The target is a PB1 domain-containing protein from Pentapetalae.

Target sequence: METVTPFASRKEMKTVTIKATYREDIIRFRVSLNCGIVELKEQVAKRLKLEIGTFDIKYLDDDHEWVLIACDADLQECIDVSRSSASNIIRVLVHEITSNLGSSRESSGE

Starting nanobody, numbered sequentially along the chain: QVQLVESGGGLVQPGRSLRLSCAASGYLFGSLDFAWYRQAPGKQRELVASILDDGSTKYADSVKGRFTISRDNGKNTVYLQMNSLKPEDTAVYYCNVIAYNYWGQGTQVTVSS

This is the structural model for those sequences.
């Protein structure tokens, strides 16, 4: 049996704040705790006026290193860690793709 | 475009202190995240300390308890207070805006007896 309050739920939804940096632009927006990578990329593309598929998103981890968010599981881990710390902010870097993330481009021609 | 100017380096004896400054020009200083890196001759550049826009900090193990990173948003400046300096702290110290991968010219710190 689900528990339902007779009033509408609080207008606040549980969210985290994305602080996204692209070049010298910084934007902040909120996403739900169950946000997926497709939704995150759509929000970033809309706000920064970028095309889907032309960028990757990396987050700043606890060691202050940039780590790729490649799938929903990566994003969910990032959200869970941010919620368990004092910070409710996920800092991301929006990085233009050249189809060779890291150094993978060299492997294709050999 | 953000410009970073490091200063405060010099030649000091072991056990002494220096304070490095990083003056940042440009916009939205209070929204930027900063780090100090250092590079000794023949070595890779390494993170020394970082300070995020929410004030949280992180330090390399080799400097914990001796170095303190801070920021003054009113002066658009990030500081690195370096106490109890050791010869192994000798390096060029660089200020960096974490997300931009932008580096200044650095400031030399030399610790020798």
């Amino acid at each position: 049996m689900e528990t339902v309050t007779p009033f509408a739920s609080r207008k606040e939804m549980k969210t985290v704040t994305i602080k996204a940096t692209y070049r010298e632009d910084i934007i902040r927006f909120r996403v739900s705790l169950n946000c997926g990578i497709v939704e995150l990329k759509e929000q970033v593309a809309k706000r920064l006026k970028l095309e889907i598929g032309t960028f990757d998103i990396k987050y700043l981890d606890d060691d202050h290193e940039w780590v790729l968010i490649a799938c929903d599981a990566d994003l969910q881990e990032c959200i869970d860690v941010s919620r368990s710390s004092a910070s409710n902010i996920i800092r991301v870097l929006v990085h233009e793709i050249t189809s060779n993330l890291g150094s993978s481009r060299e492997s294709s021609g050999e | 475009q953000v410009q970073l100017v490091e200063s405060g380096g010099g030649l000091v004896q072991p056990g002494r202190s220096l304070r490095l400054s990083c003056a940042a020009s440009g916009y939205l200083f209070g929204s930027l995240d900063f780090a100090w890196y250092r590079q000794a001759p023949g070595k890779q550049r390494e993170l020394v300390a970082s300070i995020l826009d929410d004030g949280s900090t992180k330090y390399a193990d080799s400097v914990k308890g001796r170095f303190t990173i801070s920021r003054d948003n009113g002066k658009n400046t990030v500081y690195l207070q370096m106490n109890s300096l050791k010869p192994e702290d000798t390096a060029v110290y660089y200020c960096n805006v974490i997300a931009y991968n932008y580096w200044g010219q650095g400031t030399q710190v030399t610790v020798s007896s």

Nothing was measured in the lab: every structure and every outcome here is a computed prediction.

## Round 1: L52D, A99E and N101G

The nanobody received L52D in CDR2, with A99E and N101G in CDR3. Its Leu52 had rested against the target's His64 and Arg91, and Ala99 against Thr21, while Asn101 had no steady partner. The predicted effect was strongly unfavorable for binding, and the starting design remained the template, the best so far. No reliable pose emerged. Placing charges at packing positions may have been costly, though the mutations could not be judged separately.

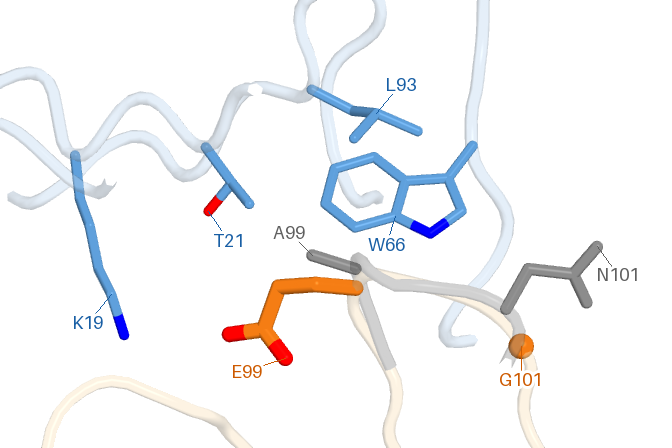
A99E and N101G, with old side chains in gray, new ones in orange, and target Lys19, Thr21, Trp66 and Leu93 in blue. Each close-up shows one of several predicted models, with close polar atoms joined by dashes; the text follows the consensus of the predictions, so the two can differ.

## Round 2: D54L

D54L replaced a CDR2 aspartate that formed a salt bridge with the target's Arg91. With this mutation, the nanobody was predicted to bind worse, and the template was kept. The variant could not be placed with confidence. Leucine has a similar branched shape but no charge, so the lost attraction to Arg91 was the likely cause.

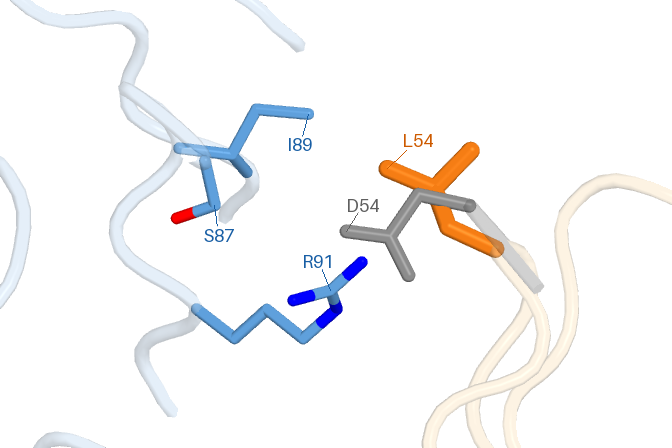
D54L beside target Ser87, Ile89 and Arg91.

## Round 3: D33S

In CDR1, D33S removed a carboxylate that paired with the target's Lys19 and Arg91. Of the two designs, the template was the better predicted binder. Ser33 found no lasting partner, and the binder's Asp53 lost its salt bridge to Arg28. Hydrogen bonds appeared from binder Tyr27, Ile98 and Tyr100 to target Glu24, Trp66 and Arg23, respectively, but apparently could not replace an acid facing this basic patch.

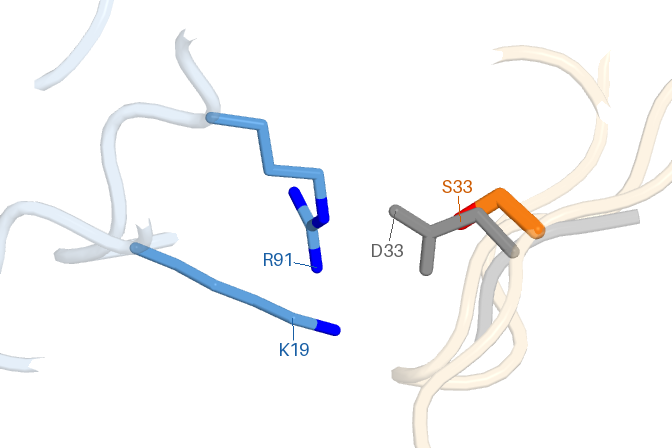
D33S with target Lys19 and Arg91.

## Round 4: S31I and L52T

S31I and L52T came together. The binder's Ser31, in CDR1, had hydrogen-bonded to the target's Arg28 and, through its backbone, to Lys19; Leu52 had lain against His64 and Arg91. The nanobody bearing both was predicted to stick far less well than the template, and had no dependable pose. Losing the serine hydroxyl or shortening the side chain at 52 could each have contributed.

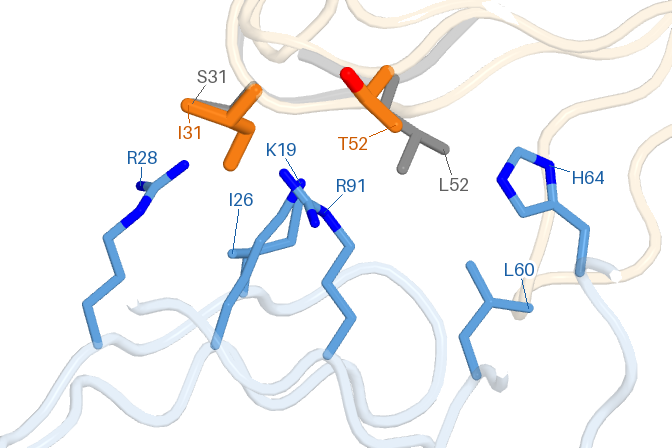
S31I and L52T laid onto the earlier design's pose, with target Lys19, Ile26, Arg28, Leu60, His64 and Arg91.

## Round 5: S31L

S31L changed only the binder serine that bonded to target Lys19 and Arg28. With it applied, predicted binding went down. Leu31 kept the backbone bond to Lys19 and leaned on the target's Ile26, while binder Lys58 gained a hydrogen bond to the backbone of Asp62. The bond to Arg28 was gone, suggesting that extra nonpolar contact was a poor trade for a small polar side chain.

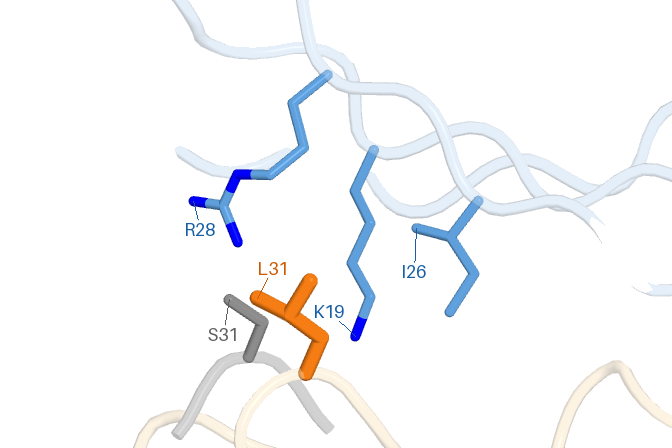
S31L among target Lys19, Ile26 and Arg28.

## Round 6: L32I and D54S

The binder was altered by L32I, at a CDR1 residue that only grazed the target's Ile26, and D54S, at the acid paired with Arg91. Its modelled grip loosened, and its placement became uncertain. Given round 2, the missing charge at 54 was the natural suspect, although L32I may have shared the blame.

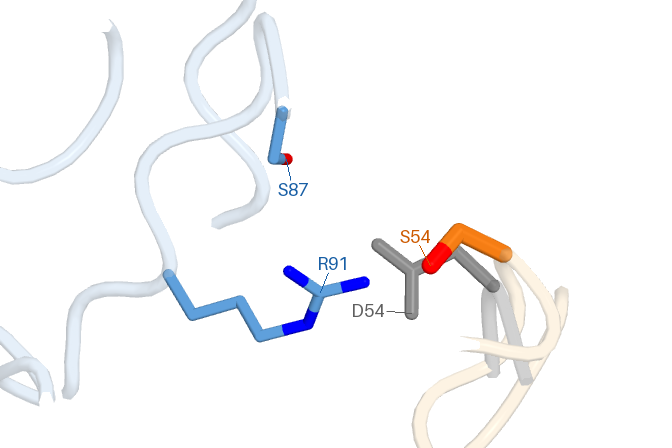
D54S near target Ser87 and Arg91.

## Round 7: A99K

A99K put a long, positive side chain where the binder's alanine had sat against target Thr21. The computed effect on binding was strongly unfavorable. There was no trustworthy pose to inspect, but a site that accommodated a methyl group plausibly lacked room for lysine or a way to satisfy its charge.

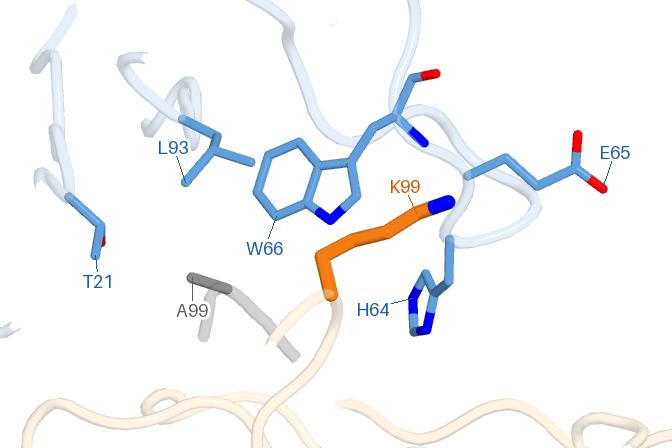
A99K laid onto the earlier design's pose, with target Thr21, His64, Glu65, Trp66 and Leu93.

## Round 8: S31D and D54Y

S31D added an acid where the binder's serine had bonded to target Lys19 and Arg28, and D54Y removed the one paired with Arg91. With both made, the nanobody was expected to bind worse than the template. Its pose was unresolved. Net charge was unchanged, which hinted that where an acid sits matters more than simply having it.

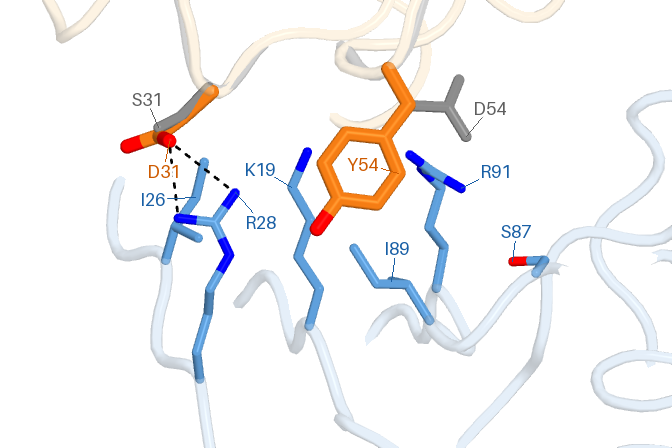
S31D and D54Y with target Lys19, Ile26, Arg28, Ser87, Ile89 and Arg91.

## Round 9: Y100R

Y100R exchanged the CDR3 tyrosine that lay over the target's Thr21 and Glu24. Neither variant nor template was clearly the better predicted binder, so the template stayed. Arg100 lay along Glu24, forming a salt bridge with it and a hydrogen bond to its backbone, and binder Lys58 bonded to the backbone of target Asp62. These polar gains may have roughly repaid the lost packing against Thr21.

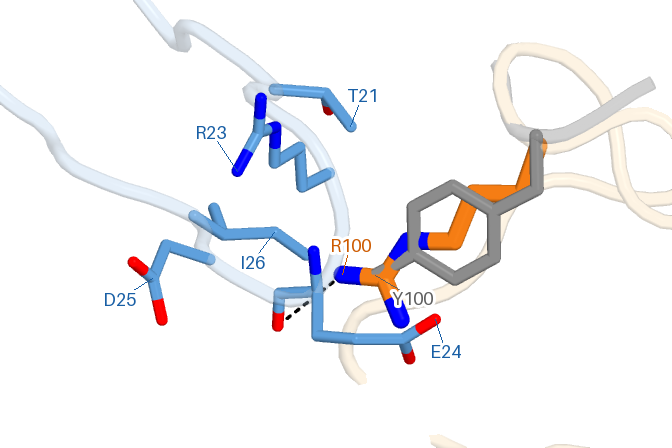
Y100R beside target Thr21, Arg23, Glu24, Asp25 and Ile26.

## Round 10: L52E

L52E made an acid of the binder leucine that touched target His64 and Arg91. The resulting nanobody was predicted to stick far less well than the template, and no convincing pose was found. Glutamate near arginine might look attractive, but binder Asp33, Asp53 and Asp54 already engaged Arg91. Another carboxylate probably crowded like charges while giving up nonpolar contact.

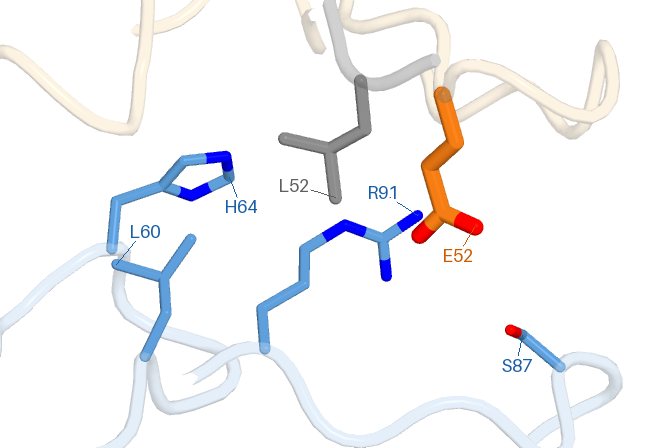
L52E with target Leu60, His64, Ser87 and Arg91.

## Round 11: L52Y

L52Y put an aromatic ring in place of the same leucine, against target His64 and Arg91. Predicted binding went up, and this variant became the template. Tyr52 lay against Arg91 and hydrogen-bonded to His64. The binder's Asp33, Leu47 and Asp53 gained packing against Arg91, His64 and Lys19, respectively, although its Lys58 lost a salt bridge to Asp63. A flat ring offers arginine a broad face, which likely helped the surrounding interface settle.

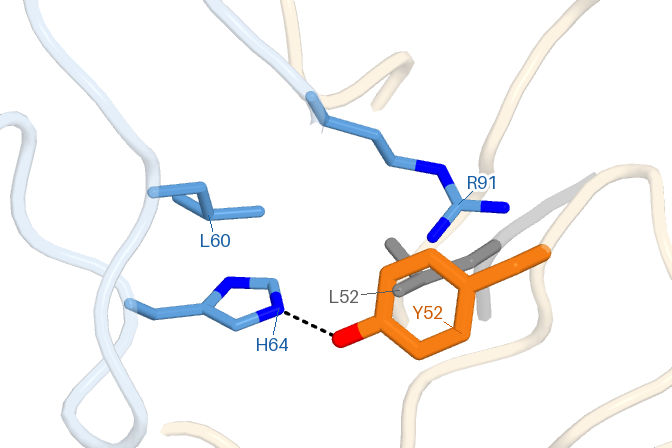
L52Y among target Leu60, His64 and Arg91.

## Round 12: S31L, Y52F and Y100R

The new template was altered by S31L, Y52F and Y100R. Here Ser31 had held only its backbone bond to target Lys19, Tyr52 had contacted His64 and Arg91, and Tyr100 had covered Thr21, Arg23 and Glu24. The predicted grip loosened, and the set was dropped.

Leu31 kept the backbone bond, Phe52 met target Leu60 and Arg91, and Arg100 engaged Glu24 as in round 9. Binder Tyr102 gained a hydrogen bond to Glu24, but Asp54 and Ile98 drew away from target Ile89 and Leu60. S31L, already unfavorable alone, was a plausible culprit.

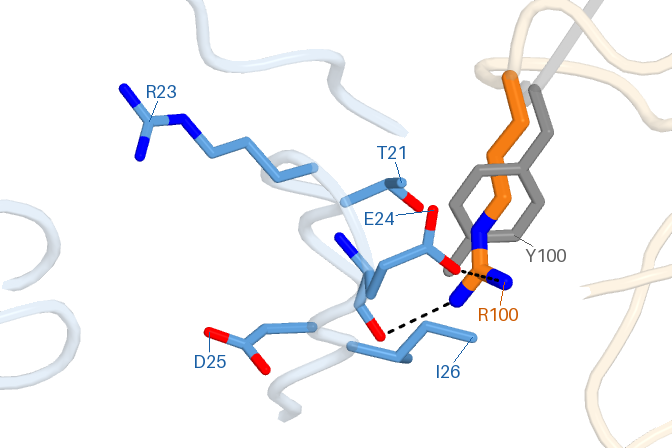
Y100R with target Thr21, Arg23, Glu24, Asp25 and Ile26.

## Round 13: Y52D and A99E

Y52D and A99E introduced acids where the binder's tyrosine had met target His64 and Arg91 and its alanine had met Thr21. The predicted effect was severely unfavorable for binding, with no reliable pose. This echoed round 1 without N101G, suggesting that at least one of these packing sites tolerated an acid poorly.

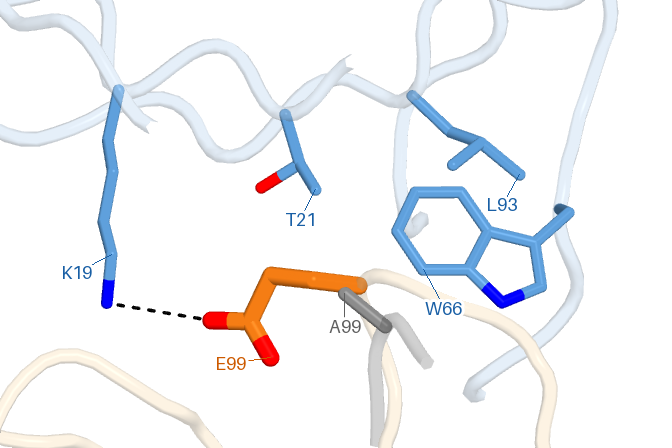
A99E near target Lys19, Thr21, Trp66 and Leu93.

## Round 14: S31A

S31A trimmed the hydroxyl from binder Ser31, whose backbone bonded to target Lys19. With this mutation, the nanobody was predicted to bind worse than the template. Ala31 preserved that bond, while binder Ile98 lost contact with target Leu60. The local contacts did not explain the result, since the hydroxyl had no steady target partner in this template.

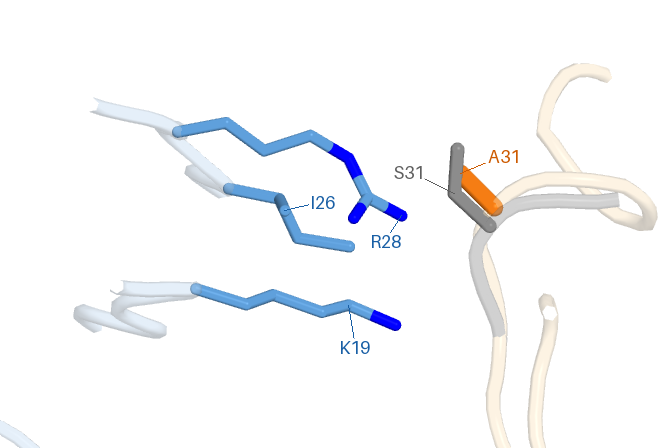
S31A beside target Lys19, Ile26 and Arg28.

## Round 15: Y52R and D54T

Y52R and D54T both changed CDR2, where Tyr52 had contacted target His64 and Arg91, and Asp54 had touched Ile89 and paired with Arg91. Of the two designs, the template was by far the better predicted binder. The variant could not be confidently positioned. Adding a positive charge while removing a negative one probably made the loop a poor match for Arg91.

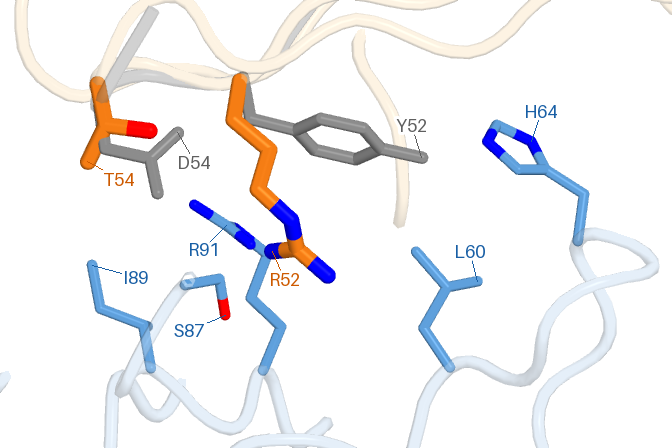
Y52R and D54T laid onto the earlier design's pose, with target Leu60, His64, Ser87, Ile89 and Arg91.

## Round 16: G30D, S56T and Y100H

G30D in CDR1 and S56T in CDR2 changed residues with no steady target contact, while Y100H replaced the ring lying over target Thr21, Arg23 and Glu24. The nanobody bearing all three was predicted to stick better than the template, and took its place.

Asp30 and Thr56 likewise found no lasting partners. His100 nestled against Thr21, Glu24 and Ile26 and hydrogen-bonded to the backbone of Arg23. Binder Tyr102 gained a hydrogen bond to Glu24, and Tyr52 lost its bond to His64. The smaller ring may have fitted better, but effects of the other mutations on loop shape or overall charge could not be excluded.

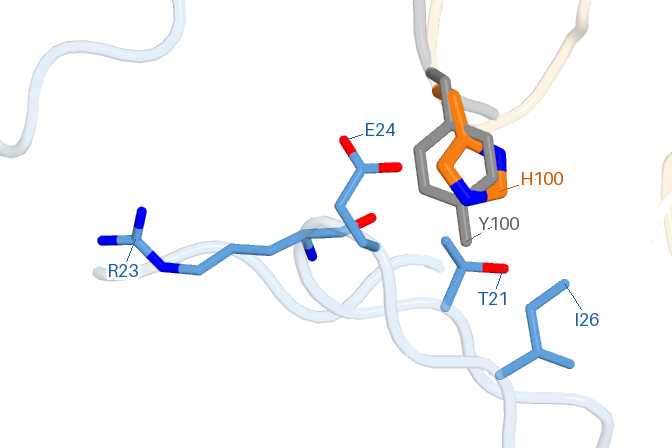
Y100H, with the old binder laid onto the new pose, beside target Thr21, Arg23, Glu24 and Ile26.

## Round 17: Y27H and Y52F

Y27H changed a CDR1 residue that had initially contacted target Glu24 but now had no steady partner, and Y52F removed the hydroxyl from the ring resting on Arg91. With both applied, predicted binding went up, and both were kept. His27 made no lasting contact, while Phe52 touched target Leu60 as well as Arg91. With the bond to His64 already gone, the hydroxyl was probably dispensable, though neither mutation was tested alone.

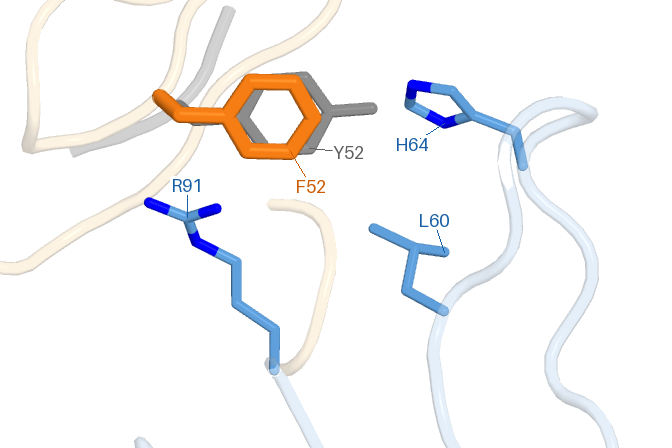
Y52F with target Leu60, His64 and Arg91.

## What the target wants

The best design carried Y27H, G30D, L52F, S56T and Y100H, and was predicted to bind far better than the starting nanobody, with a confidently modelled interface.

Final sequence: QVQLVESGGGLVQPGRSLRLSCAASGHLFDSLDFAWYRQAPGKQRELVASIFDDGTTKYADSVKGRFTISRDNGKNTVYLQMNSLKPEDTAVYYCNVIAHNYWGQGTQVTVSS

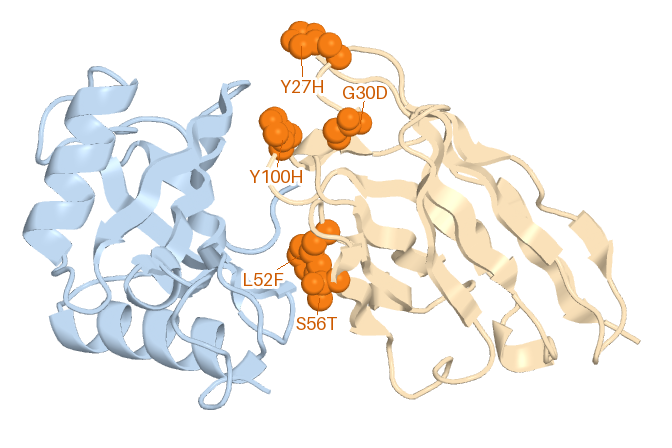
The whole final complex, with the target in pale blue, the binder in pale orange and side chains that differ from the start as orange spheres.

The predictions favor acids facing the basic patch that Lys19, Arg28 and Arg91 form on the target's strands. The binder's Asp33, Asp53 and Asp54 supplied them. Replacing Asp33 or Asp54 lowered predicted binding, while the case for Asp53 rests on its contacts alone. Among these acids, position 52 is best filled by an aromatic ring against Arg91, with phenylalanine also reaching Leu60.

Elsewhere on the binder, the predictions favor serine at 31, bonded to target Lys19 and Arg28, and a small alanine at 99, against Thr21 and Trp66. Position 100 is more permissive: tyrosine and arginine fared alike, and histidine served in the best design. Binder Leu47, Ser50 and Ile98 around target His64, Lys58 at Asp62, and Tyr102 at Glu24 completed the interface but were never varied.

The predictions argue against a charge of either sign at 52 or 99, against replacing Ser31, and against giving up the acids that meet the basic patch.